Interviewer: The starting design is an antibody Fv against an ArsR family transcriptional regulator from Aeromonas.

Target: MSGKEFVLEDQRLIILKELKDQNGYETNDSILDVVLESWGHRISRDAVRTQICWLEEQNLVTTRTMGEYLIAKLTSRGFDVAKGDATVPGVKKPRPE

Starting design: VH: QVQLVQSGAEVKKPGSSVKVSCKASGGTSSDYDRHWVRQAPGQGLEWMGIIFRSMGSTYYNQRFKGRVTITADESTSTAYMELSSLRSEDTAVYYCARRPPFHRSLRLPGVWGQGTLVTVSS VL: DIVMTQTPLSLSVTPGQPASISCRSSQSIPPFFGGILLHWYLQKPGQSPQLLIYEVSNRFSGVPDRFSGSGSGTDFTLKISRVEAEDVGVYYCMQSMKLQPTFGQGTKLEIK

Modelled complex:
Amino acid sequence: MSGKEFVLEDQRLIILKELKDQNGYETNDSILDVVLESWGHRISRDAVRTQICWLEEQNLVTTRTMGEYLIAKLTSRGFDVAKGDATVPGVKKPRPE
Amino acid sequence: QVQLVQSGAEVKKPGSSVKVSCKASGGTSSDYDRHWVRQAPGQGLEWMGIIFRSMGSTYYNQRFKGRVTITADESTSTAYMELSSLRSEDTAVYYCARRPPFHRSLRLPGVWGQGTLVTVSS
Amino acid sequence: DIVMTQTPLSLSVTPGQPASISCRSSQSIPPFFGGILLHWYLQKPGQSPQLLIYEVSNRFSGVPDRFSGSGSGTDFTLKISRVEAEDVGVYYCMQSMKLQPTFGQGTKLEIK
Repeated sequence: MSGKEFVLEDQRLIILKELKDQNGYETNDSILDVVLESWGHRISRDAVRTQICWLEEQNLVTTRTMGEYLIAKLTSRGFDVAKGDATVPGVKKPRPE
Repeated sequence: QVQLVQSGAEVKKPGSSVKVSCKASGGTSSDYDRHWVRQAPGQGLEWMGIIFRSMGSTYYNQRFKGRVTITADESTSTAYMELSSLRSEDTAVYYCARRPPFHRSLRLPGVWGQGTLVTVSS
Repeated sequence: DIVMTQTPLSLSVTPGQPASISCRSSQSIPPFFGGILLHWYLQKPGQSPQLLIYEVSNRFSGVPDRFSGSGSGTDFTLKISRVEAEDVGVYYCMQSMKLQPTFGQGTKLEIK
């Protein structure tokens, strides 16, 4: 596994865990960018959107647009992955809760 | 050993602004994260906001929305907190803080400045 | 906002005796990236706050082993096995699970 792939897997897990802890299991890409930075991932908002779209392709989140914001919401499978009850290639495995 | 050194005490009039500086020294870390926390006389700690990097990566306590601006100058390893439209209830000691060296999360204020007393009186 | 409630608000302890401070959060603080983002600070008289314990139970560098932390969910505890004169000050818990961290109201520890 390359260093780039490891970094992407970590970012995806951060997004899922943050969504799990948000009211309604959803938030926007601007907040997720700040969350990622608080964990040492300095990436652009466009890069955050790319990761959100990747997660949607895996059926781990759904998305909608609200003005300039992309809203991501956990699916039940996304919740299970964030919790560590399921595993998806491309997402870092969380520690058991 | 990294240290945070803040600017000196200030006396301000209501309606004015104050800008407190927080300079990192003595360390080799290029971390720019700076939390700002205030403490009114005899009161507890109130988190105001954070800057993660100099280019506007900030997040603020909603209670200060519109009045607080946090900035940083990477070349001097200095962060600034500006609080505008001052009121008497803004009288407090203002602290800056950053993560401990090599700690993963920028959400953990571990190294604190000495504090800056800002007194707002007419 | 997550509200952090500390008890007691004031504690007077004979030197050499144990002390225990409770912190309760208004919402559960589950593990986040392998750690529970609940921390403890000590503010000695006239000084800045200093980090004592991070992520529930990890002592920060230079903190004596008489300090220990425990807890999960909504209930967290800081214990001092044998209180010394230098332990005087105000103890704060803080959660940083949310982007806006919040502090407890503080527990003042004094020596009898």

How does it sit?

Designer: All structures and outcomes here are computed, with nothing measured in an assay. Numbering runs sequentially along each chain, and residues without a VH or VL label are the target's.

The Fv covers a mostly helical patch. VH Arg104, VH Ser105, VL Phe32, VL Phe33 and VL Leu37 surround Trp39. VH Leu106 and VH Arg107 hydrogen-bond to Ser38, while VH Phe52, VH Tyr59 and VL Leu99 rest against Val34.

Interviewer: I'm curious whether proline in place of VH Arg53 gives a firmer predicted hold than the start.

Designer: No, about as firm, so the start remains the running best. The arginine's salt bridge to Glu37 goes, and proline only grazes Glu37 and Arg42, though VH Ser54 now meets Arg42. Removing a positive charge beside Arg42 may offset the lost bridge.

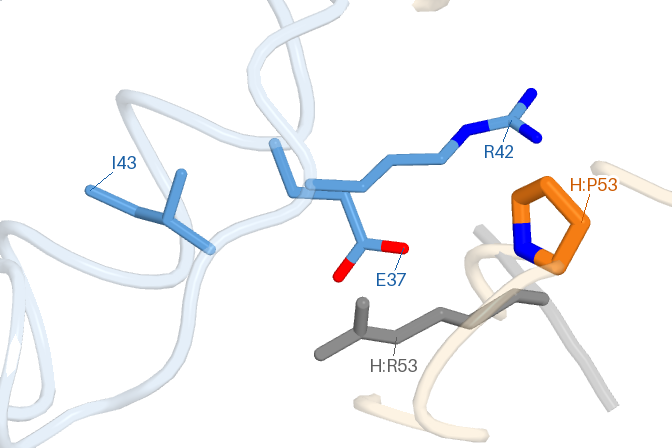
Proline in place of VH Arg53 near Glu37 and Arg42, with the old side chain gray, the new one orange and target residues blue. These views use one predicted model apiece and draw its polar contacts as dashes; the discussion ignores those that don't recur across predictions.

Interviewer: Is the mutant with leucine in place of VH Arg104 predicted to bind more tightly?

Designer: No, less tightly. Arginine pairs with Asp10 and lies against Trp39. Leucine has no reliable placement, but it cannot form that salt bridge, which probably explains the loss.

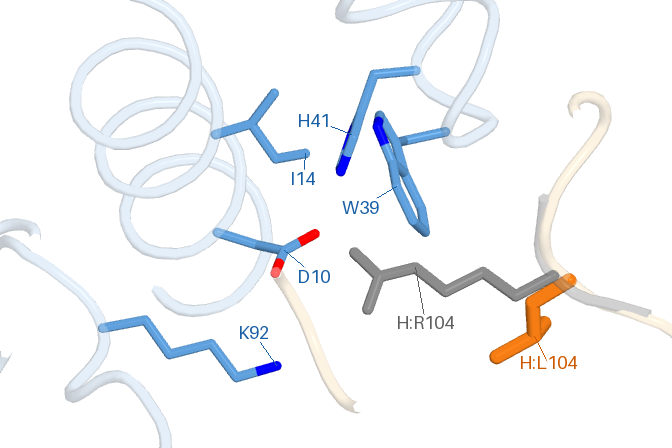
Leucine in place of VH Arg104, overlaid on the earlier pose near Asp10 and Trp39.

Interviewer: Which way, if any, do lysine in place of VH Phe52 and tyrosine in place of VH Ser57 move predicted binding?

Designer: Sharply downward. The phenylalanine covers Val34, Glu37 and Ser38, and the serine hydrogen-bonds to Glu37. The mutant's arrangement is uncertain; lost packing or added bulk could each be responsible.

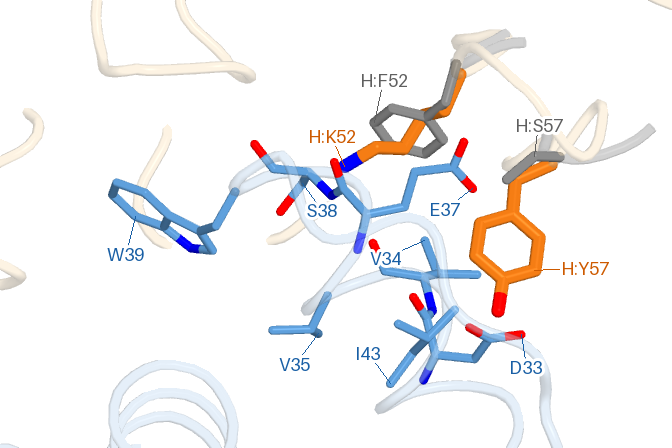
Lysine in place of VH Phe52 and tyrosine in place of VH Ser57, overlaid on the earlier pose near Val34, Glu37 and Ser38.

Interviewer: True or false: phenylalanine in place of VH Arg107 is expected to favor binding.

Designer: False; it strongly disfavors predicted binding. Arginine both touches and hydrogen-bonds to Ser38. Where the ring would sit is unclear, but it cannot donate that bond, a plausible cause.

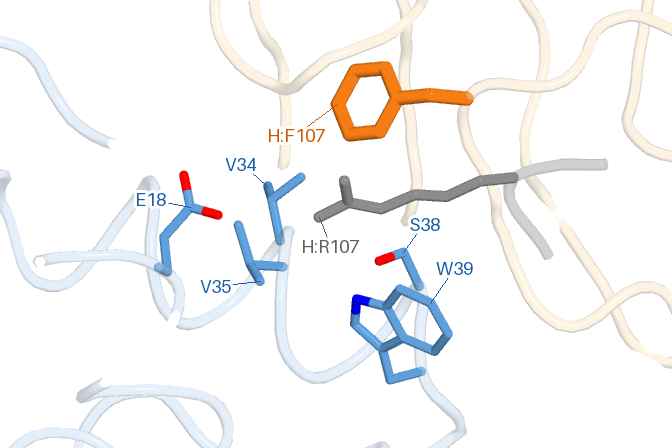
Phenylalanine in place of VH Arg107, near Glu18 and Ser38.

Interviewer: Do asparagine in place of VH Phe52 and tryptophan in place of VH Arg107 leave the target held more firmly?

Designer: No, far less firmly in the prediction, and no dependable pose emerges. The ring over Val34 and the arginine on Ser38 go together, so neither swap can be blamed alone.

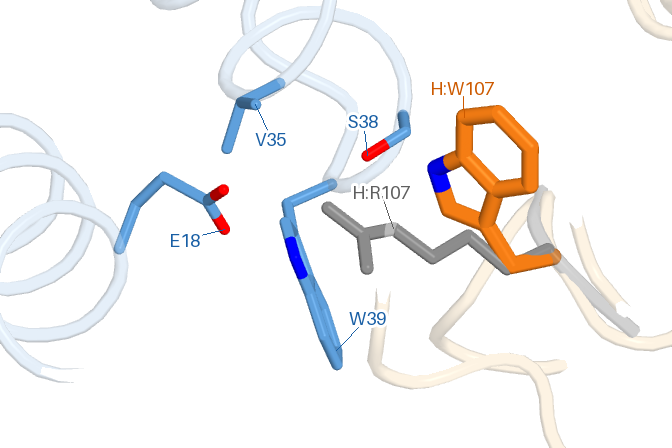
Tryptophan in place of VH Arg107, overlaid on the earlier pose near Ser38 and Trp39.

Interviewer: Does the mutant with leucine in place of VL Phe33 bind more tightly than the running best?

Designer: Yes, it is predicted to bind far more tightly, and becomes the running best. Phenylalanine touches Leu13, Ile14, Lys17 and Trp39; leucine keeps all but Lys17. A smaller, branched side chain may fit this hydrophobic patch more comfortably, though the contacts alone don't explain so large a gain.

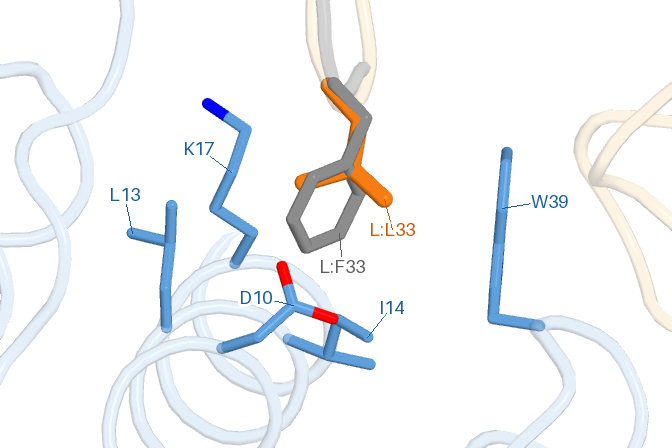
Leucine in place of VL Phe33, near Leu13, Ile14, Lys17 and Trp39.

Interviewer: In what direction does threonine in place of VH Leu106 move computed binding?

Designer: It stays about level, so leucine remains. Both make a backbone-to-backbone hydrogen bond with Ser38. Threonine exchanges leucine's packing for another bond to that backbone, apparently an even trade.

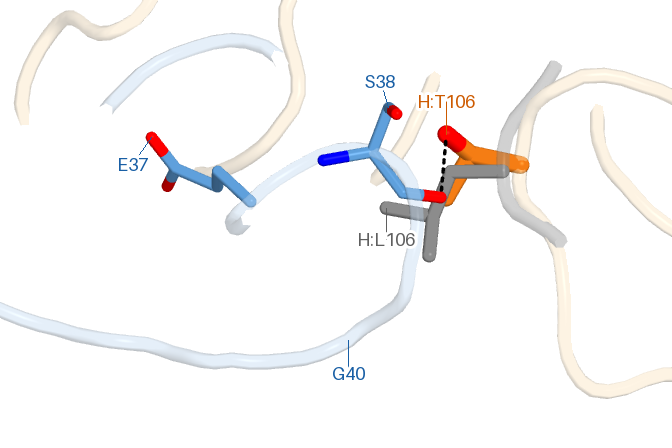
Threonine in place of VH Leu106, near Ser38.

Interviewer: True or false: asparagine in place of VH Ser57 would favor binding.

Designer: False; predicted binding is essentially unaffected, and serine stays. Asparagine keeps a hydrogen bond to Glu37, adds a backbone bond to it and touches Val34. Those additions may only repay the cost of shedding water.

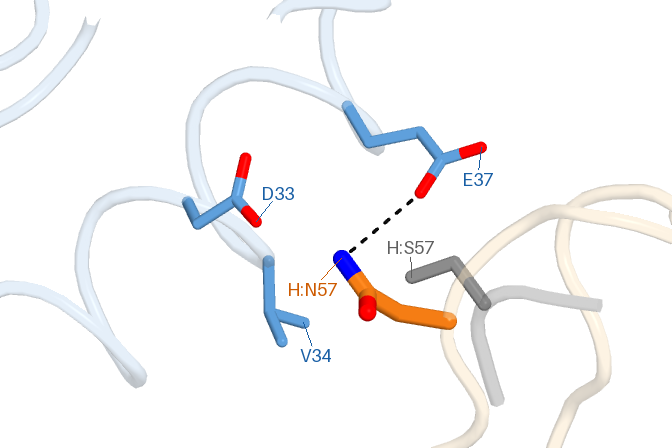
Asparagine in place of VH Ser57, near Val34 and Glu37.

Interviewer: I wonder whether phenylalanine in place of VL Gly34 makes the modelled grip firmer.

Designer: No, less firm. Glycine only brushes Arg95, whereas phenylalanine makes a backbone hydrogen bond to it and leans on Trp39. These contacts don't explain the decline; perhaps the loop needs glycine's flexibility.

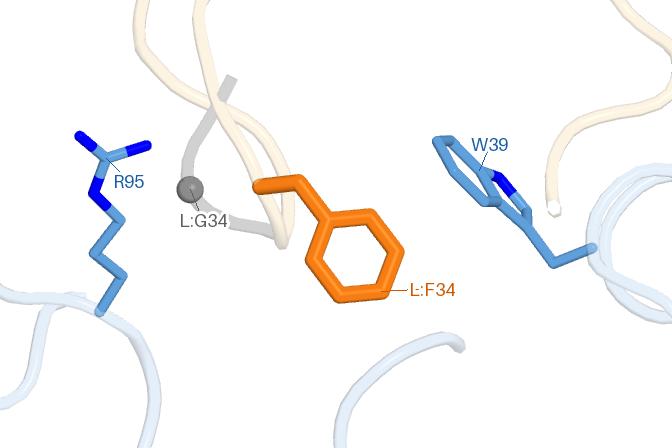
Phenylalanine in place of VL Gly34, near Trp39 and Arg95.

Interviewer: With lysine in place of both VL Gly35 and VL Met97, is predicted binding tighter?

Designer: Yes, tighter, and both swaps join the running best. Neither old residue has a lasting target contact, nor does VL Lys35. VL Lys97 forms a salt bridge with Asp21, and VL Leu33 now reaches Lys17. The bridge is a plausible reason, but no mutant separates the swaps.

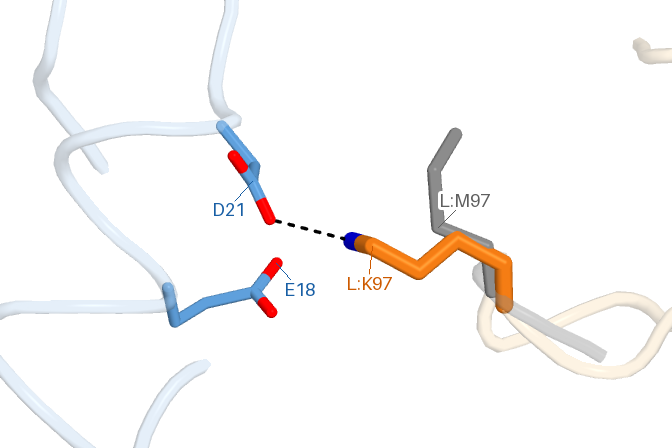
Lysine in place of VL Met97, near Glu18 and Asp21.

Interviewer: Which way does tyrosine in place of VL Phe32 shift expected binding?

Designer: Downward. In the running best, phenylalanine lies against Ile14, Lys17, Glu18 and Trp39. Tyrosine hydrogen-bonds to Glu18 and touches Asp21 but leaves Ile14; elsewhere, VH Arg53 regains a bridge to Glu37. Lost hydrophobic packing may outweigh these polar gains.

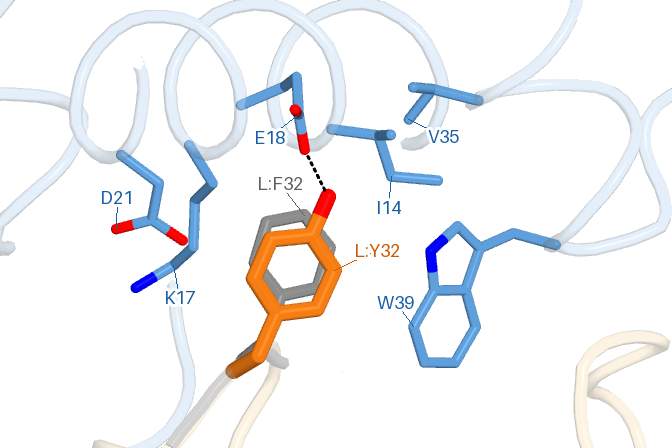
Tyrosine in place of VL Phe32, near Ile14, Glu18, Asp21 and Trp39.

Interviewer: True or false: leucine in place of VH Arg53 would favor binding.

Designer: True, as predicted, and this becomes the running best. In the preceding best, the arginine lacks its Glu37 bridge and sits near the positive Arg42. Leucine makes no persistent contact, so relief of repulsion is the likely benefit. VH Arg104 also no longer lies near Lys92. Proline removed the same charge when there was still a bridge to lose, which may explain its even result.

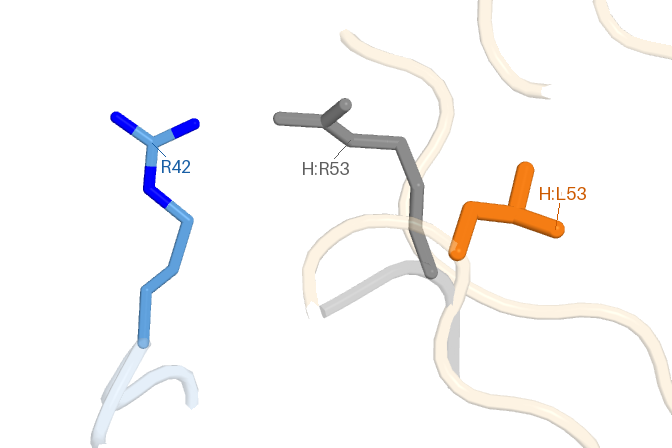
Leucine in place of VH Arg53, near Arg42.

Interviewer: I'd like to know whether glycine in place of VH Ser105 with arginine in place of VL Leu99 holds the target more firmly.

Designer: No, the predicted hold is far weaker, with no trustworthy pose. The serine touches Trp39, and the leucine covers Val34 and Val35. A charge would probably suit those valines poorly, though glycine could also loosen its loop.

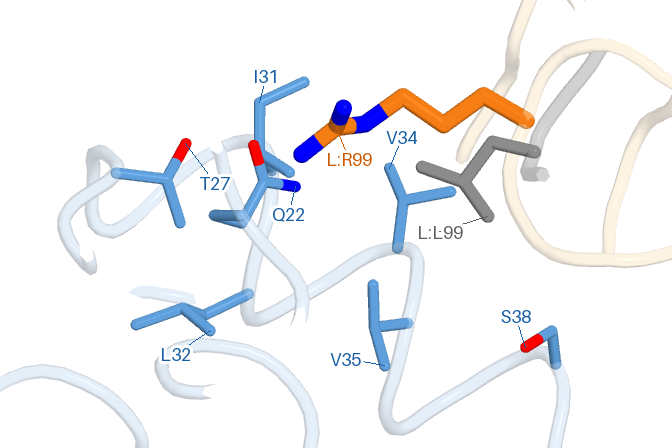
Arginine in place of VL Leu99, overlaid on the earlier pose near Val34 and Val35.

Interviewer: Does the mutant with glycine in place of VH Phe52 and valine in place of VH Ser105 bind more tightly?

Designer: No, far less tightly as modelled. Glycine gives up the ring's packing and only skims Glu37, while valine loses serine's contact with Trp39. VH Tyr59 leaves Val34, VH Ser54 leaves Arg42, and VH Ser57 switches from Glu37 to Asp33. New contacts, VH Tyr32 on Gly40 and a bridge from VH Arg107 to Glu18, apparently cannot compensate.

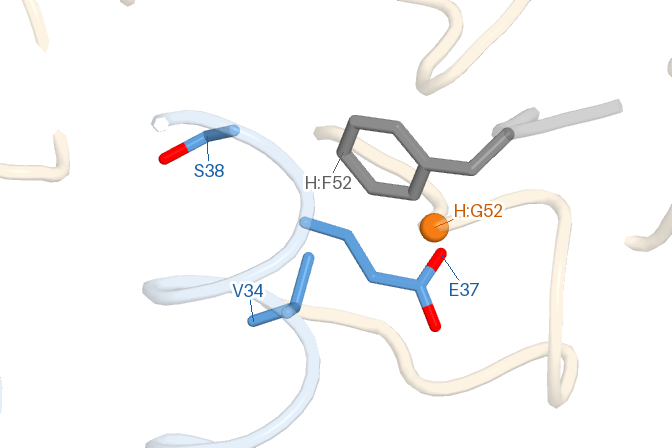
Glycine in place of VH Phe52, near Val34, Glu37 and Ser38.

Interviewer: Where do histidine in place of VH Arg104 and glutamate in place of VL Phe32 take predicted binding?

Designer: Steeply downward, and the pose is unresolved. Histidine is shorter and mostly neutral, so it probably loses the Asp10 bridge. Glutamate would put a negative charge near Glu18, where the ring sat. Either or both may matter.

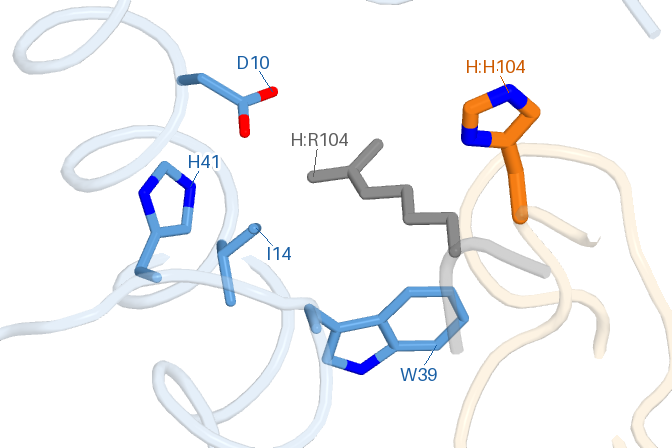
Histidine in place of VH Arg104, overlaid on the earlier pose near Asp10 and Trp39.

Interviewer: True or false: arginine in place of VL Phe32 would favor binding.

Designer: False; computed binding falls a long way, with no settled pose. Although Glu18 is nearby, arginine presumably cannot replace the ring's fit against Ile14 and Trp39.

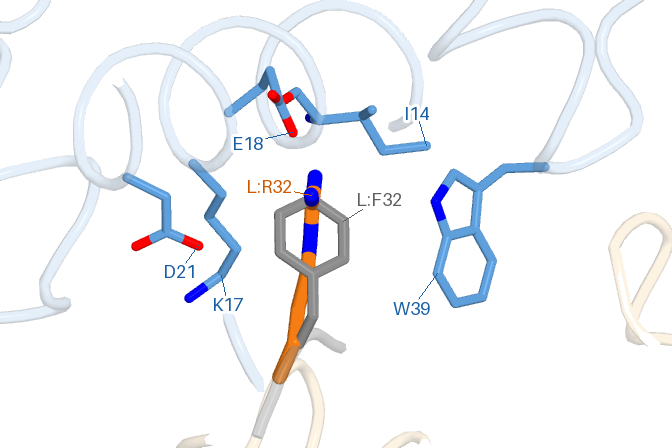
Arginine in place of VL Phe32, overlaid on the earlier pose near Ile14, Glu18 and Trp39.

Interviewer: Would arginine in place of VL Leu33 leave the target bound more firmly?

Designer: No, much less firmly by prediction. Leucine nestles against Ile14, Lys17 and Trp39. Arginine's position is uncertain, but it would likely bring charge into a hydrophobic patch beside the already positive Lys17.

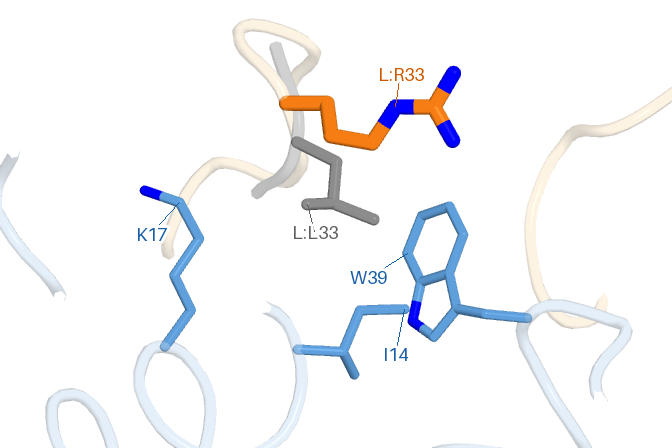
Arginine in place of VL Leu33, overlaid on the earlier pose near Ile14, Lys17 and Trp39.

Interviewer: Which design comes out best overall?

Designer: The one with leucine in place of VH Arg53 and VL Phe33, and lysine in place of VL Gly35 and VL Met97. Its predicted binding is far better than the start's, and its interface is modelled with confidence.

Final design: VH: QVQLVQSGAEVKKPGSSVKVSCKASGGTSSDYDRHWVRQAPGQGLEWMGIIFLSMGSTYYNQRFKGRVTITADESTSTAYMELSSLRSEDTAVYYCARRPPFHRSLRLPGVWGQGTLVTVSS VL: DIVMTQTPLSLSVTPGQPASISCRSSQSIPPFLGKILLHWYLQKPGQSPQLLIYEVSNRFSGVPDRFSGSGSGTDFTLKISRVEAEDVGVYYCMQSKKLQPTFGQGTKLEIK

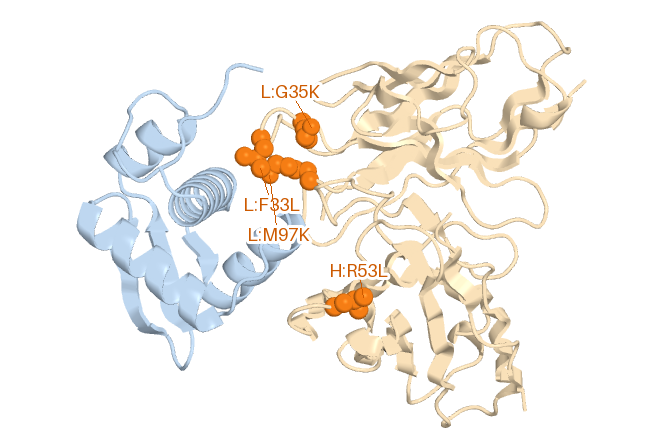
The whole final complex, with the target pale blue, the binder pale orange and side chains that differ from the start as orange spheres.

Interviewer: What does this target want from a binder?

Designer: The predictions favor nonpolar side chains against Ile14 and Trp39, specifically VL Phe32 and VL Leu33, along with VH Arg104 pairing with Asp10 and VH Arg107 bonding to Ser38. They also support hydrophobic cover of Val34 by VH Phe52 and VL Leu99, and a positive VL Lys97 facing Asp21, though that evidence comes from paired swaps. VH Ser57 tolerates asparagine, and VH Leu106 tolerates threonine.

They disfavor charged or more polar side chains on the Ile14 patch, an unpaired positive charge beside Arg42, and a bulky ring in place of VL Gly34. Extra contacts alone do not reliably improve predicted binding.